# Mutating a minibinder against a bacterial cytoplasmic protein

The target is a bacterial cytoplasmic protein: MVIYDPEYLQQAHRASIFHKTQIEQSDICGCFYCLGIFYPDGILEWTDQENSAGETAWCPLCAMDAVIGSASGFPVTDRGFLIQMNAKWFSSDDDDETDE

The starting minibinder is: QEARFLVKAKTEIRKLEKPLRYFARRRGFRGSRRGNVFVLRNKNGNVVFRIEAGNSVRIIVRSKDKLEFLRLLNVAKQIIRIILLQQ

Folding the sequences together gives this model.
């Protein structure tokens, strides 16, 4: 099993936002929230239309903006990669902003 | 600008907290939870998004900045989609 370096996973996270052009150039996409794998033409909705850097895809399976396309160069079909991305970005107990 | 949404779906904020915190961090908002209410604050500390869960879900988006308001409308649409997918 390949273990990914935290800095590598940090770089991969940057490919999950403002990425419409890159997604459209991709052969395949992965979602690191639901671990789904799908073709780019399966993407139904985009957000960040107001951002000059580009739009962001919603996962067609779970609606999270956690999509990475293969044109990024990251191993988006490697389930281990998606699991480690999930653990890094969604397994945190980091609730340090709870107000009374 | 203000928008209000009512979603006829029973859920808990605990099921929405990870998505909401993720959306907040990516868009420069600060999220906090109190019971079945979750709020997003902008950099000025103003509450610009409020969601209350229970037998139904009520969402309020409120901002004086047009661009900020549009971003928060997208957050509302996204969380509504997630709520409906969880049903």
């Amino acid at each position: 099993m390949v273990i990914y370096d935290p800095e590598y996973l940090q770089q991969a996270h940057r490919a999950s936002i403002f990425h419409k052009t890159q997604i459209e150039q991709s052969d395949i996409c992965g979602c690191f929230y639901c671990l789904g794998i799908f073709y780019p033409d399966g993407i139904l909705e985009w957000t960040d239309q107001e951002n000059s850097a580009g739009e962001t895809a919603w996962c067609p399976l779970c609606a999270m903006d956690a999509v990475i396309g293969s044109a990024s160069g990251f191993p988006v079909t490697d389930r281990g990669f998606l699991i480690q991305m999930n653990a890094k970005w969604f397994s945190s107990d980091d609730d340090d902003e709870t107000d009374e | 600008q203000e928008a209000r949404f009512l979603v006829k779906a029973k859920t808990e904020i605990r099921k929405l907290e990870k998505p909401l915190r993720y959306f907040a961090r990516r868009r420069g908002f600060r999220g906090s939870r109190r019971g079945n209410v979750f709020v997003l604050r902008n950099k000025n500390g103003n509450v610009v998004f409020r969601i209350e869960a229970g037998n139904s879900v009520r969402i309020i988006v409120r901002s004086k900045d047009k661009l900020e308001f549009l971003r928060l409308l997208n957050v509302a649409k996204q969380i509504i989609r997630i709520i409906l997918l969880q049903q």

All structures and binding outcomes here are predictions from modeled complexes, not measurements.

## Round 1: Arg26→Asn, Arg34→Tyr, Gln78→Leu

Carrying Arg26→Asn, Arg34→Tyr and Gln78→Leu, the binder is predicted to bind far more weakly than the starting design, which remains the reference, the best design so far.

In the reference, binder Arg26 hydrogen-bonds to target His13 and Ser16 and forms a salt bridge with Asp65. Binder Gln78 also hydrogen-bonds to Asp65, while Arg34 only grazes the target. Asparagine's shorter reach and leucine's nonpolar side chain could disrupt this network, but the variant has no reliable pose to inspect.

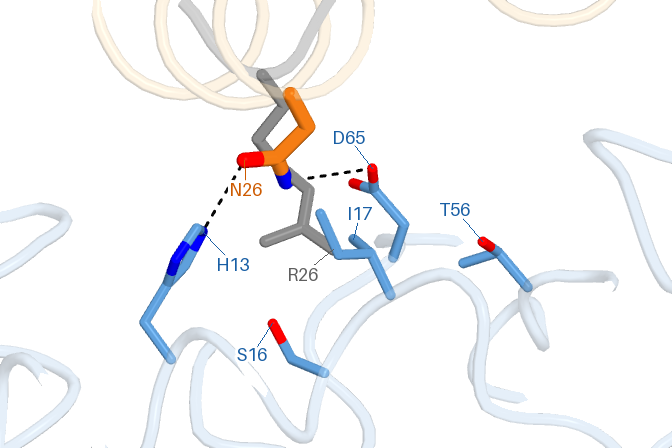
Arg26→Asn near target His13, Ser16 and Asp65, with the old side chain gray, the new one orange and target residues blue. These views use one predicted model apiece and draw its polar contacts as dashes; the description keeps to bonds found in a majority of the models.

## Round 2: Tyr22→Lys, Phe23→Tyr, Arg26→Leu

When Tyr22→Lys, Phe23→Tyr and Arg26→Leu enter the reference, predicted binding weakens sharply, and they are dropped.

All sit on the binder's first helix. Tyr22 normally nestles among target His13, Phe32, Met64 and Phe90, and binder Phe23 rests on Met64 and Asp65. Lysine may suit that largely nonpolar pocket poorly, and leucine cannot replace Arg26's salt bridge, though the new pose is too uncertain to tell.

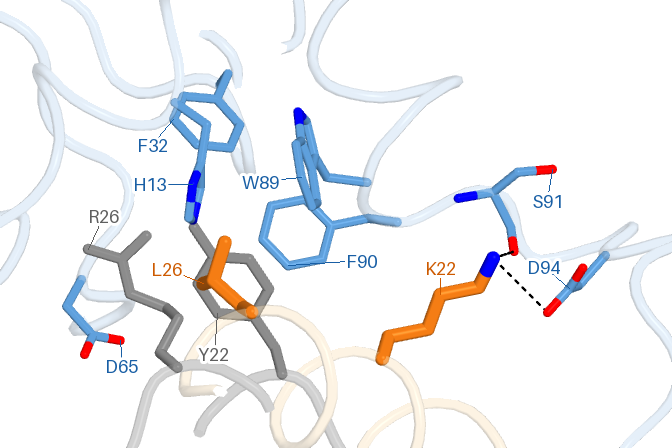
Arg26→Leu and Tyr22→Lys near target His13, Phe32, Asp65 and Phe90.

## Round 3: Pro19→Met

Pro19→Met probably makes no difference to modeled binding, so the reference stays.

Like proline, methionine at this first-helix position lies against target Met64. Elsewhere, binder Ile82 gains contact with target Ala63, while binder Tyr22 and Phe23 lose touch with Asp65. Either nonpolar side chain seems adequate.

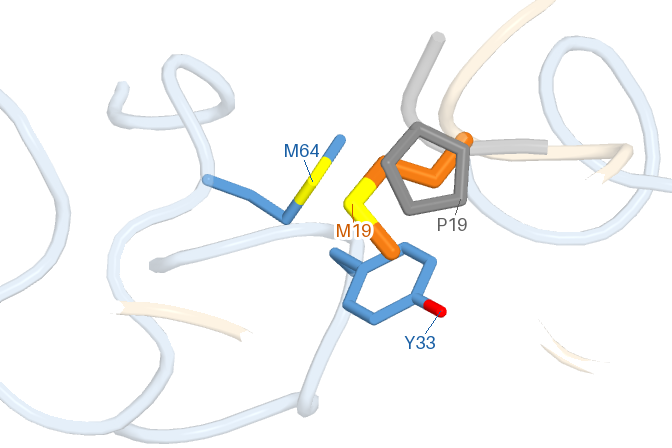
Pro19→Met beside target Tyr33 and Met64.

## Round 4: Arg41→His

The Arg41→His variant is predicted to associate about as readily as the reference and is not kept.

Neither side chain on the binder's third strand engages the target consistently, which likely explains the tie. Binder Arg26 loses its hydrogen bond to target His13 at no apparent cost.

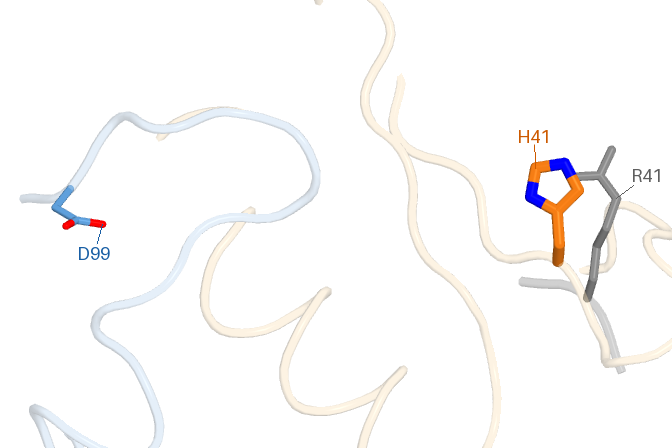
Arg41→His shown with target Asp99.

## Round 5: Leu85→Gly

With Leu85→Gly, the binder forms a weaker predicted interaction than the reference, so leucine stays.

Leu85, on the binder's second helix, leans against target Cys62, a contact glycine has no side chain to make. Binder Gln78 also loses its hydrogen bond to target Asp65, and binder Arg81 its contact with Ala63. Glycine's flexibility may loosen this end of the helix.

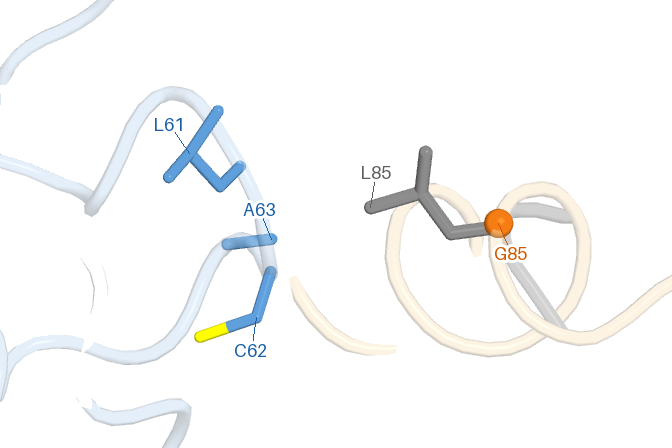
Leu85→Gly beside target Leu61, Cys62 and Ala63.

## Round 6: Tyr22→Ile, Phe23→Lys, Gln78→Phe

Introducing Tyr22→Ile, Phe23→Lys and Gln78→Phe greatly weakens computed binding, and the reference stands.

The binder gives up the aromatic rings covering target Met64, along with the groups that hydrogen-bond to target His13, Ala63 and Asp65. Any of these losses could matter, and the variant cannot be placed on the target with confidence.

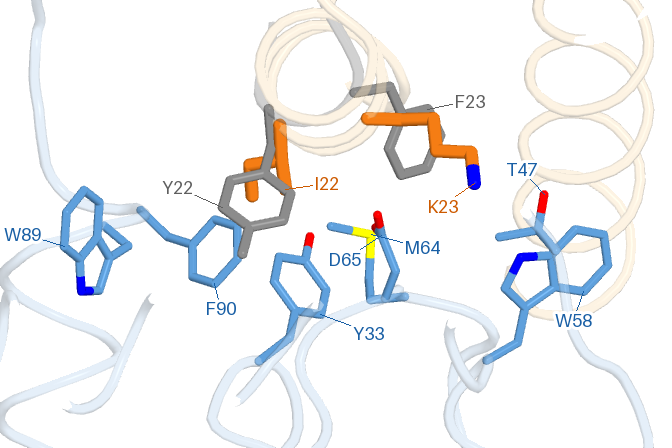
Tyr22→Ile and Phe23→Lys, laid onto the reference pose, near target Met64, Asp65 and Phe90.

## Round 7: Arg30→Lys

Arg30→Lys probably leaves predicted binding unchanged and is not carried forward.

The swap preserves positive charge on the binder's second strand, where neither residue holds a lasting target contact. New contacts from binder Arg21 to target Asp94, and binder Arg25 to the Trp89 backbone, bring no evident benefit.

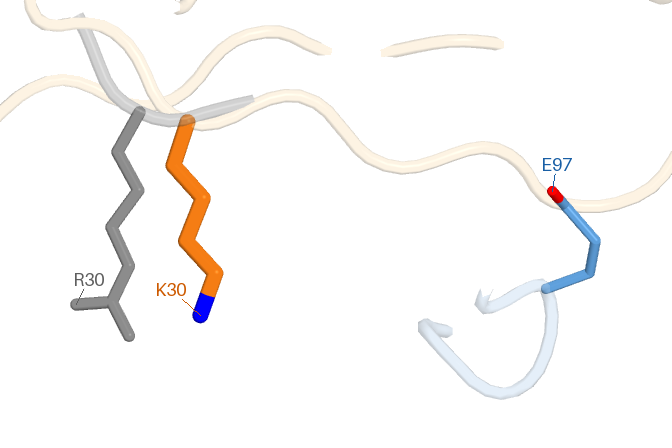
Arg30→Lys shown with target Glu97.

## Round 8: Arg26→Gln

The Arg26→Gln variant is predicted to associate far more readily than the reference and takes its place.

Glutamine gives up arginine's hydrogen bonds and its salt bridge to target Asp65, merely brushing His13 and Trp89. Binder Arg27 also loses its salt bridge to target Asp48. In exchange, binder Pro19 meets target Tyr33, and binder Ile82 and Leu85 settle against target Ala63. Better nonpolar packing may contribute, but the contacts do not fully explain so large a gain.

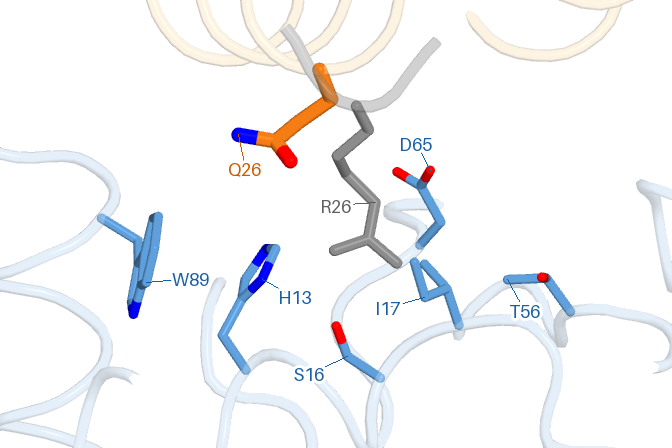
Arg26→Gln near target His13, Ser16, Asp65 and Trp89.

## Round 9: Lys18→Leu, Arg30→Val, Arg34→Glu

Carrying Lys18→Leu, Arg30→Val and Arg34→Glu, the binder has a far weaker predicted interaction than the Gln26 reference, which stays.

Binder Lys18's contact with target Phe90 disappears, as does Arg34's light touch on target Asp99 and Glu100, and the binder shifts position. None of the new residues engages the target steadily. Each mutation removes positive charge, which plausibly reduces attraction to this acidic protein.

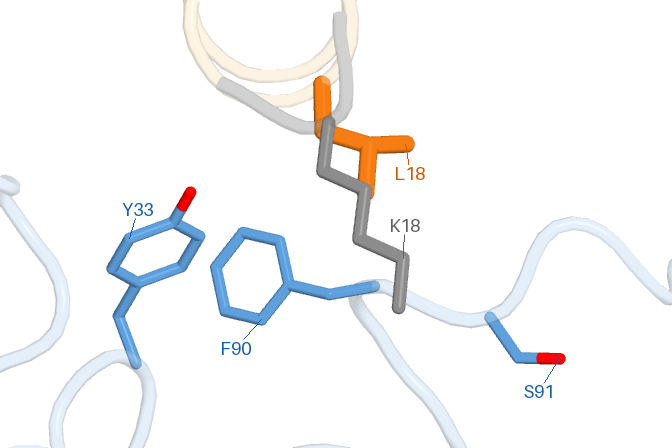
Lys18→Leu near target Tyr33, Phe90 and Ser91.

## Round 10: Gln26→Arg, Val75→Phe, Arg81→Lys

When Gln26→Arg, Val75→Phe and Arg81→Lys are introduced, predicted binding improves, and this variant becomes the reference.

The restored Arg26 again hydrogen-bonds to target Ser16 and pairs with Asp65, while binder Arg27 regains target Asp48. On the second helix, Lys81 keeps arginine's salt bridge to target Glu45 but lies against Glu45 and Trp58 instead of Ala63. Neither valine nor phenylalanine at binder position 75 makes a persistent target contact.

Because position 26 is back to its starting residue, the advantage over the starting design belongs to Phe75 and Lys81 as a pair. Their separate shares are unknown.

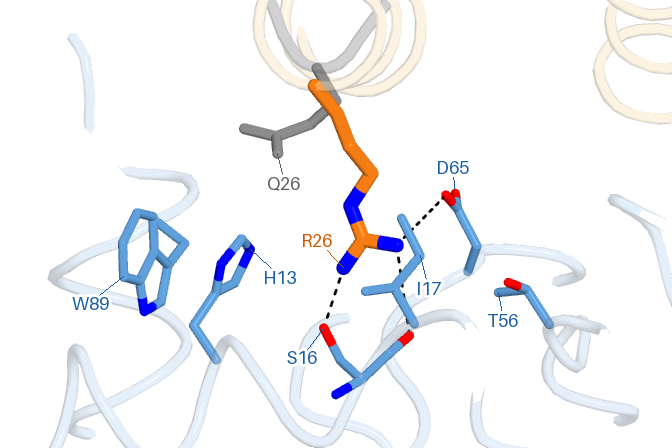
Gln26→Arg near target Ser16, Ile17 and Asp65.

## Round 11: Arg33→Met, Arg34→Tyr, Gln78→Phe

Together, Arg33→Met, Arg34→Tyr and Gln78→Phe are expected to impair binding severely and are discarded.

Binder Phe78 touches target Trp58 and Met64 but cannot make glutamine's hydrogen bonds to Asp65 and the Ala63 backbone. The binder's second strand loses positive charge, along with the backbone hydrogen bond from position 33 to target Asp99. The added nonpolar contact apparently fails to cover these losses.

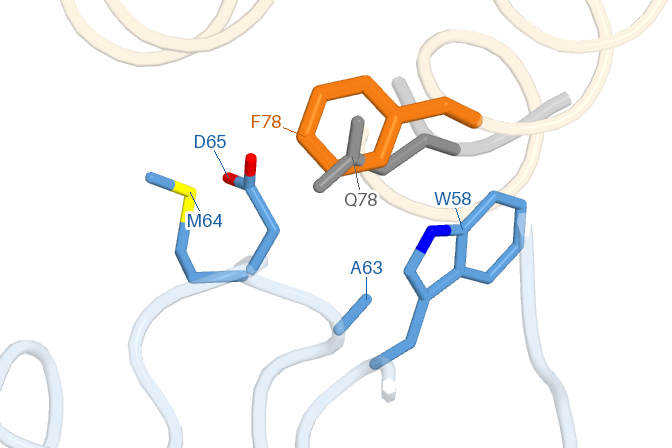
Gln78→Phe among target Trp58, Ala63, Met64 and Asp65.

## Round 12: Arg26→Thr, Asn74→Met, Gln78→Ile

The variant with Arg26→Thr, Asn74→Met and Gln78→Ile is predicted to associate far less readily, so the reference holds.

The original binder residues make polar contacts with target Ser16, Thr47, Ala63 and Asp65. The replacements are shorter or less polar, and branched threonine and isoleucine are less at home in helices. Both effects may contribute, but no dependable pose emerges.

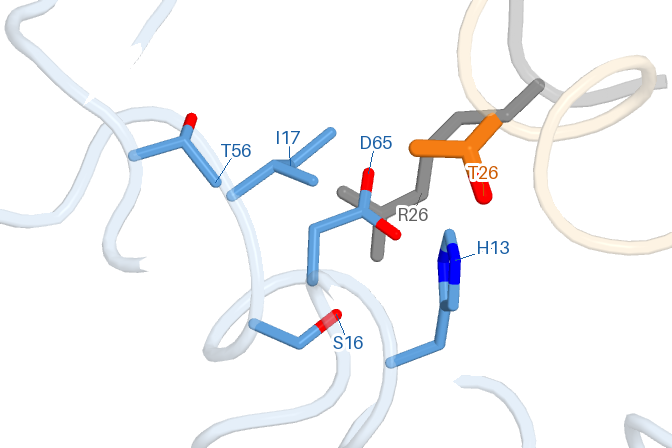
Arg26→Thr near target Ser16, Ile17 and Asp65.

## Round 13: Leu6→Glu, Ile13→Leu, Asn74→Asp

With Leu6→Glu, Ile13→Leu and Asn74→Asp, the binder's predicted interaction roughly matches that of the reference, which is retained.

Binder positions 6 and 13 have no stable target contact before or after. Asp74, similar in shape to asparagine, preserves the hydrogen bond to target Thr47, which may be why it is tolerated.

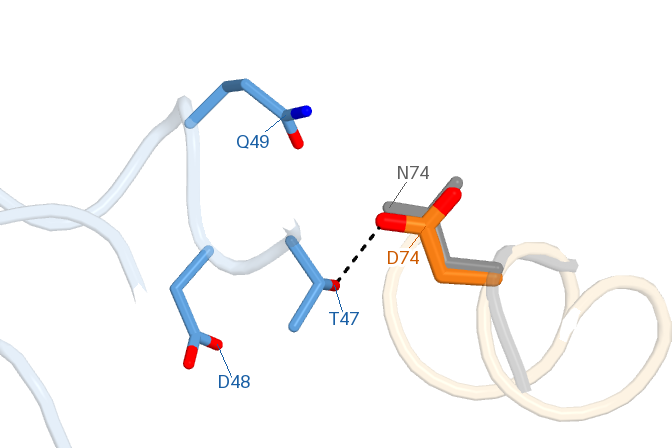
Asn74→Asp beside target Thr47, Asp48 and Gln49.

## Round 14: Tyr22→Asn, Arg27→Lys, Arg34→Lys

Adding Tyr22→Asn, Arg27→Lys and Arg34→Lys weakens modeled binding greatly, and none is kept.

Binder Asn22 still touches target Met64 and Phe90 but hydrogen-bonds to Asp65 instead of His13. Binder Lys27 preserves the salt bridge to target Asp48, while Lys34 loses a marginal contact with Asp99. Since charge is conserved, the missing tyrosine ring is a plausible cause, though it is not tested alone.

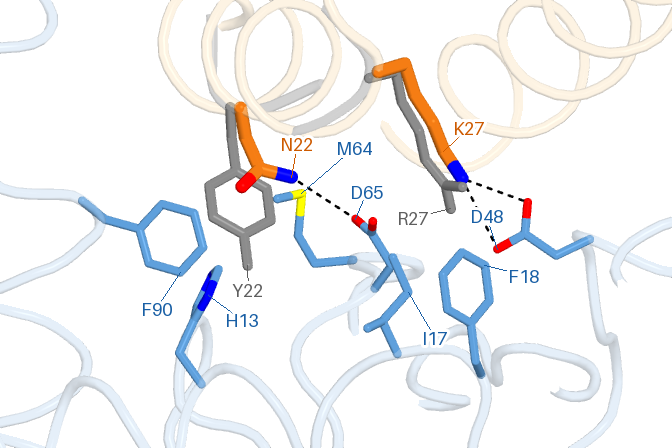
Tyr22→Asn and Arg27→Lys near target His13, Asp48, Met64 and Asp65.

## Round 15: Arg21→Pro, Arg27→Ala, Ile82→Thr

Arg21→Pro, Arg27→Ala and Ile82→Thr are expected to impair binding heavily, leaving the reference in place.

Binder Ala27 cannot pair with target Asp48, and Thr82 trades packing against target Ala63 for a hydrogen bond to the Cys62 backbone. The binder moves, its Arg26 leaving target Ser16 and picking up Asp48. Proline may also distort the first helix, where Arg21 had only skimmed the target's acidic tail.

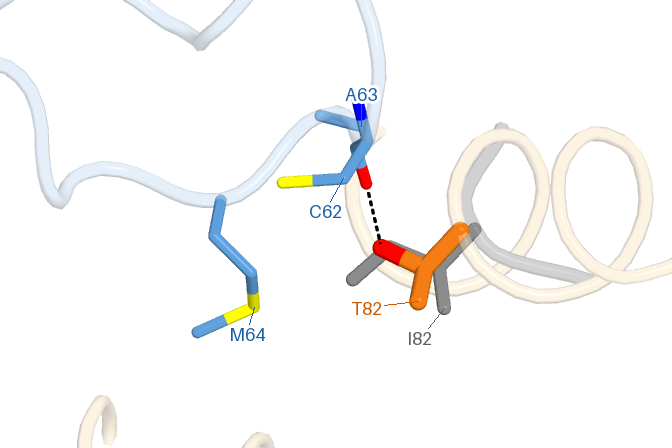
Ile82→Thr beside target Cys62, Ala63 and Met64.

## Round 16: Tyr22→Gln, Leu67→Val, Asn74→Leu

The variant with Tyr22→Gln, Leu67→Val and Asn74→Leu is computed to associate much less readily than the reference and is set aside.

Binder Gln22 keeps the hydrogen bond to target His13 and contact with Phe90 but misses Met64. Binder Leu74 touches target Thr47 without hydrogen bonding, and Val67 rests against target Glu50. The lost ring, the lost Thr47 bond or both could be responsible.

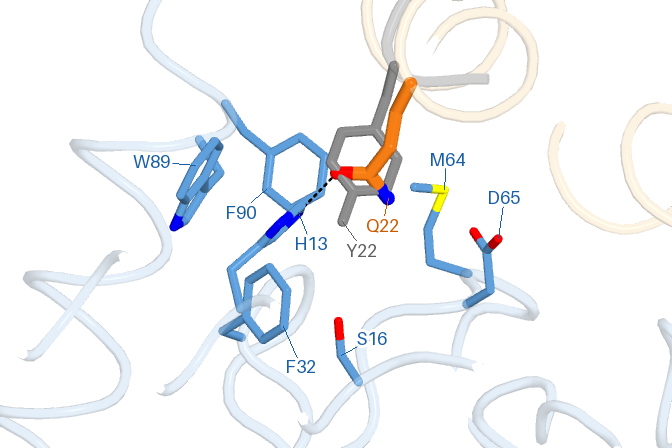
Tyr22→Gln among target His13, Phe32, Met64 and Phe90.

## Round 17: Pro19→Asn

Carrying Pro19→Asn, the binder forms a weaker predicted interaction than the reference, so proline stays.

Asparagine keeps the contact with target Met64 and adds a hydrogen bond to Tyr33, so contacts alone do not explain the decline. Since methionine is tolerated in round 3, the cost may lie in burying a polar amide against a nonpolar surface.

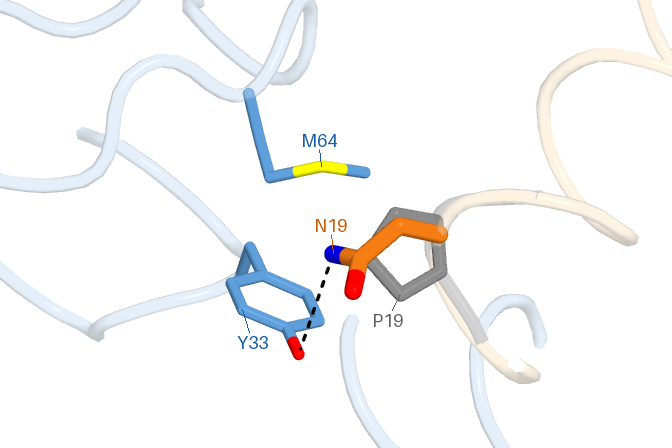
Pro19→Asn beside target Tyr33 and Met64.

## The final design: Val75→Phe and Arg81→Lys

The best design comes from round 10. It has a confidently modeled interface and is predicted to bind far better than the starting design.

Its sequence is: QEARFLVKAKTEIRKLEKPLRYFARRRGFRGSRRGNVFVLRNKNGNVVFRIEAGNSVRIIVRSKDKLEFLRLLNFAKQIIKIILLQQ

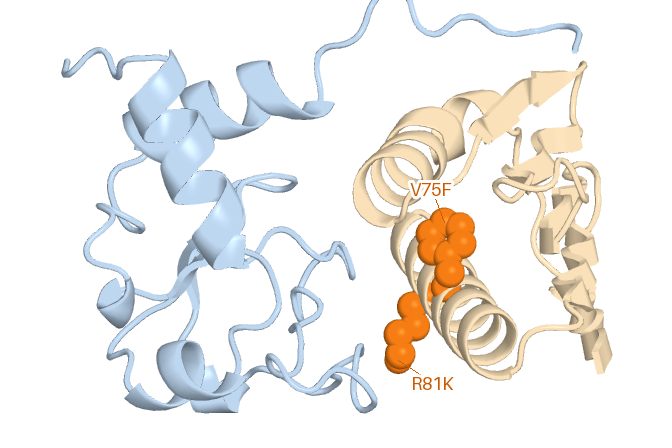
The final complex, with the target pale blue, the binder pale orange, and Val75→Phe and Arg81→Lys as orange spheres.

## What this target wants from a binder

The predictions favor nonpolar packing around target Met64 and Phe90, bordered by positive side chains. On the binder's first helix, that means a nonpolar residue at 19, tyrosine at 22 and basic residues at 18 and 27, although the evidence for 18, 22 and 27 comes from combined mutations. Position 26 accepts arginine or glutamine, so its salt bridge appears optional.

On the second helix, they favor a hydrogen-bonding residue at 74 for target Thr47, glutamine at 78 for target Ala63 and Asp65, and lysine at 81 for target Glu45 and Trp58, accompanied by binder Phe75. Nonpolar side chains at 82 and 85 cover target Ala63 and Cys62.

The predictions argue against glycine at binder position 85, asparagine at 19, and combinations that replace Tyr22, make position 78 nonpolar or strip positive charge near the target. An extra hydrogen bond alone is no guarantee of better predicted binding.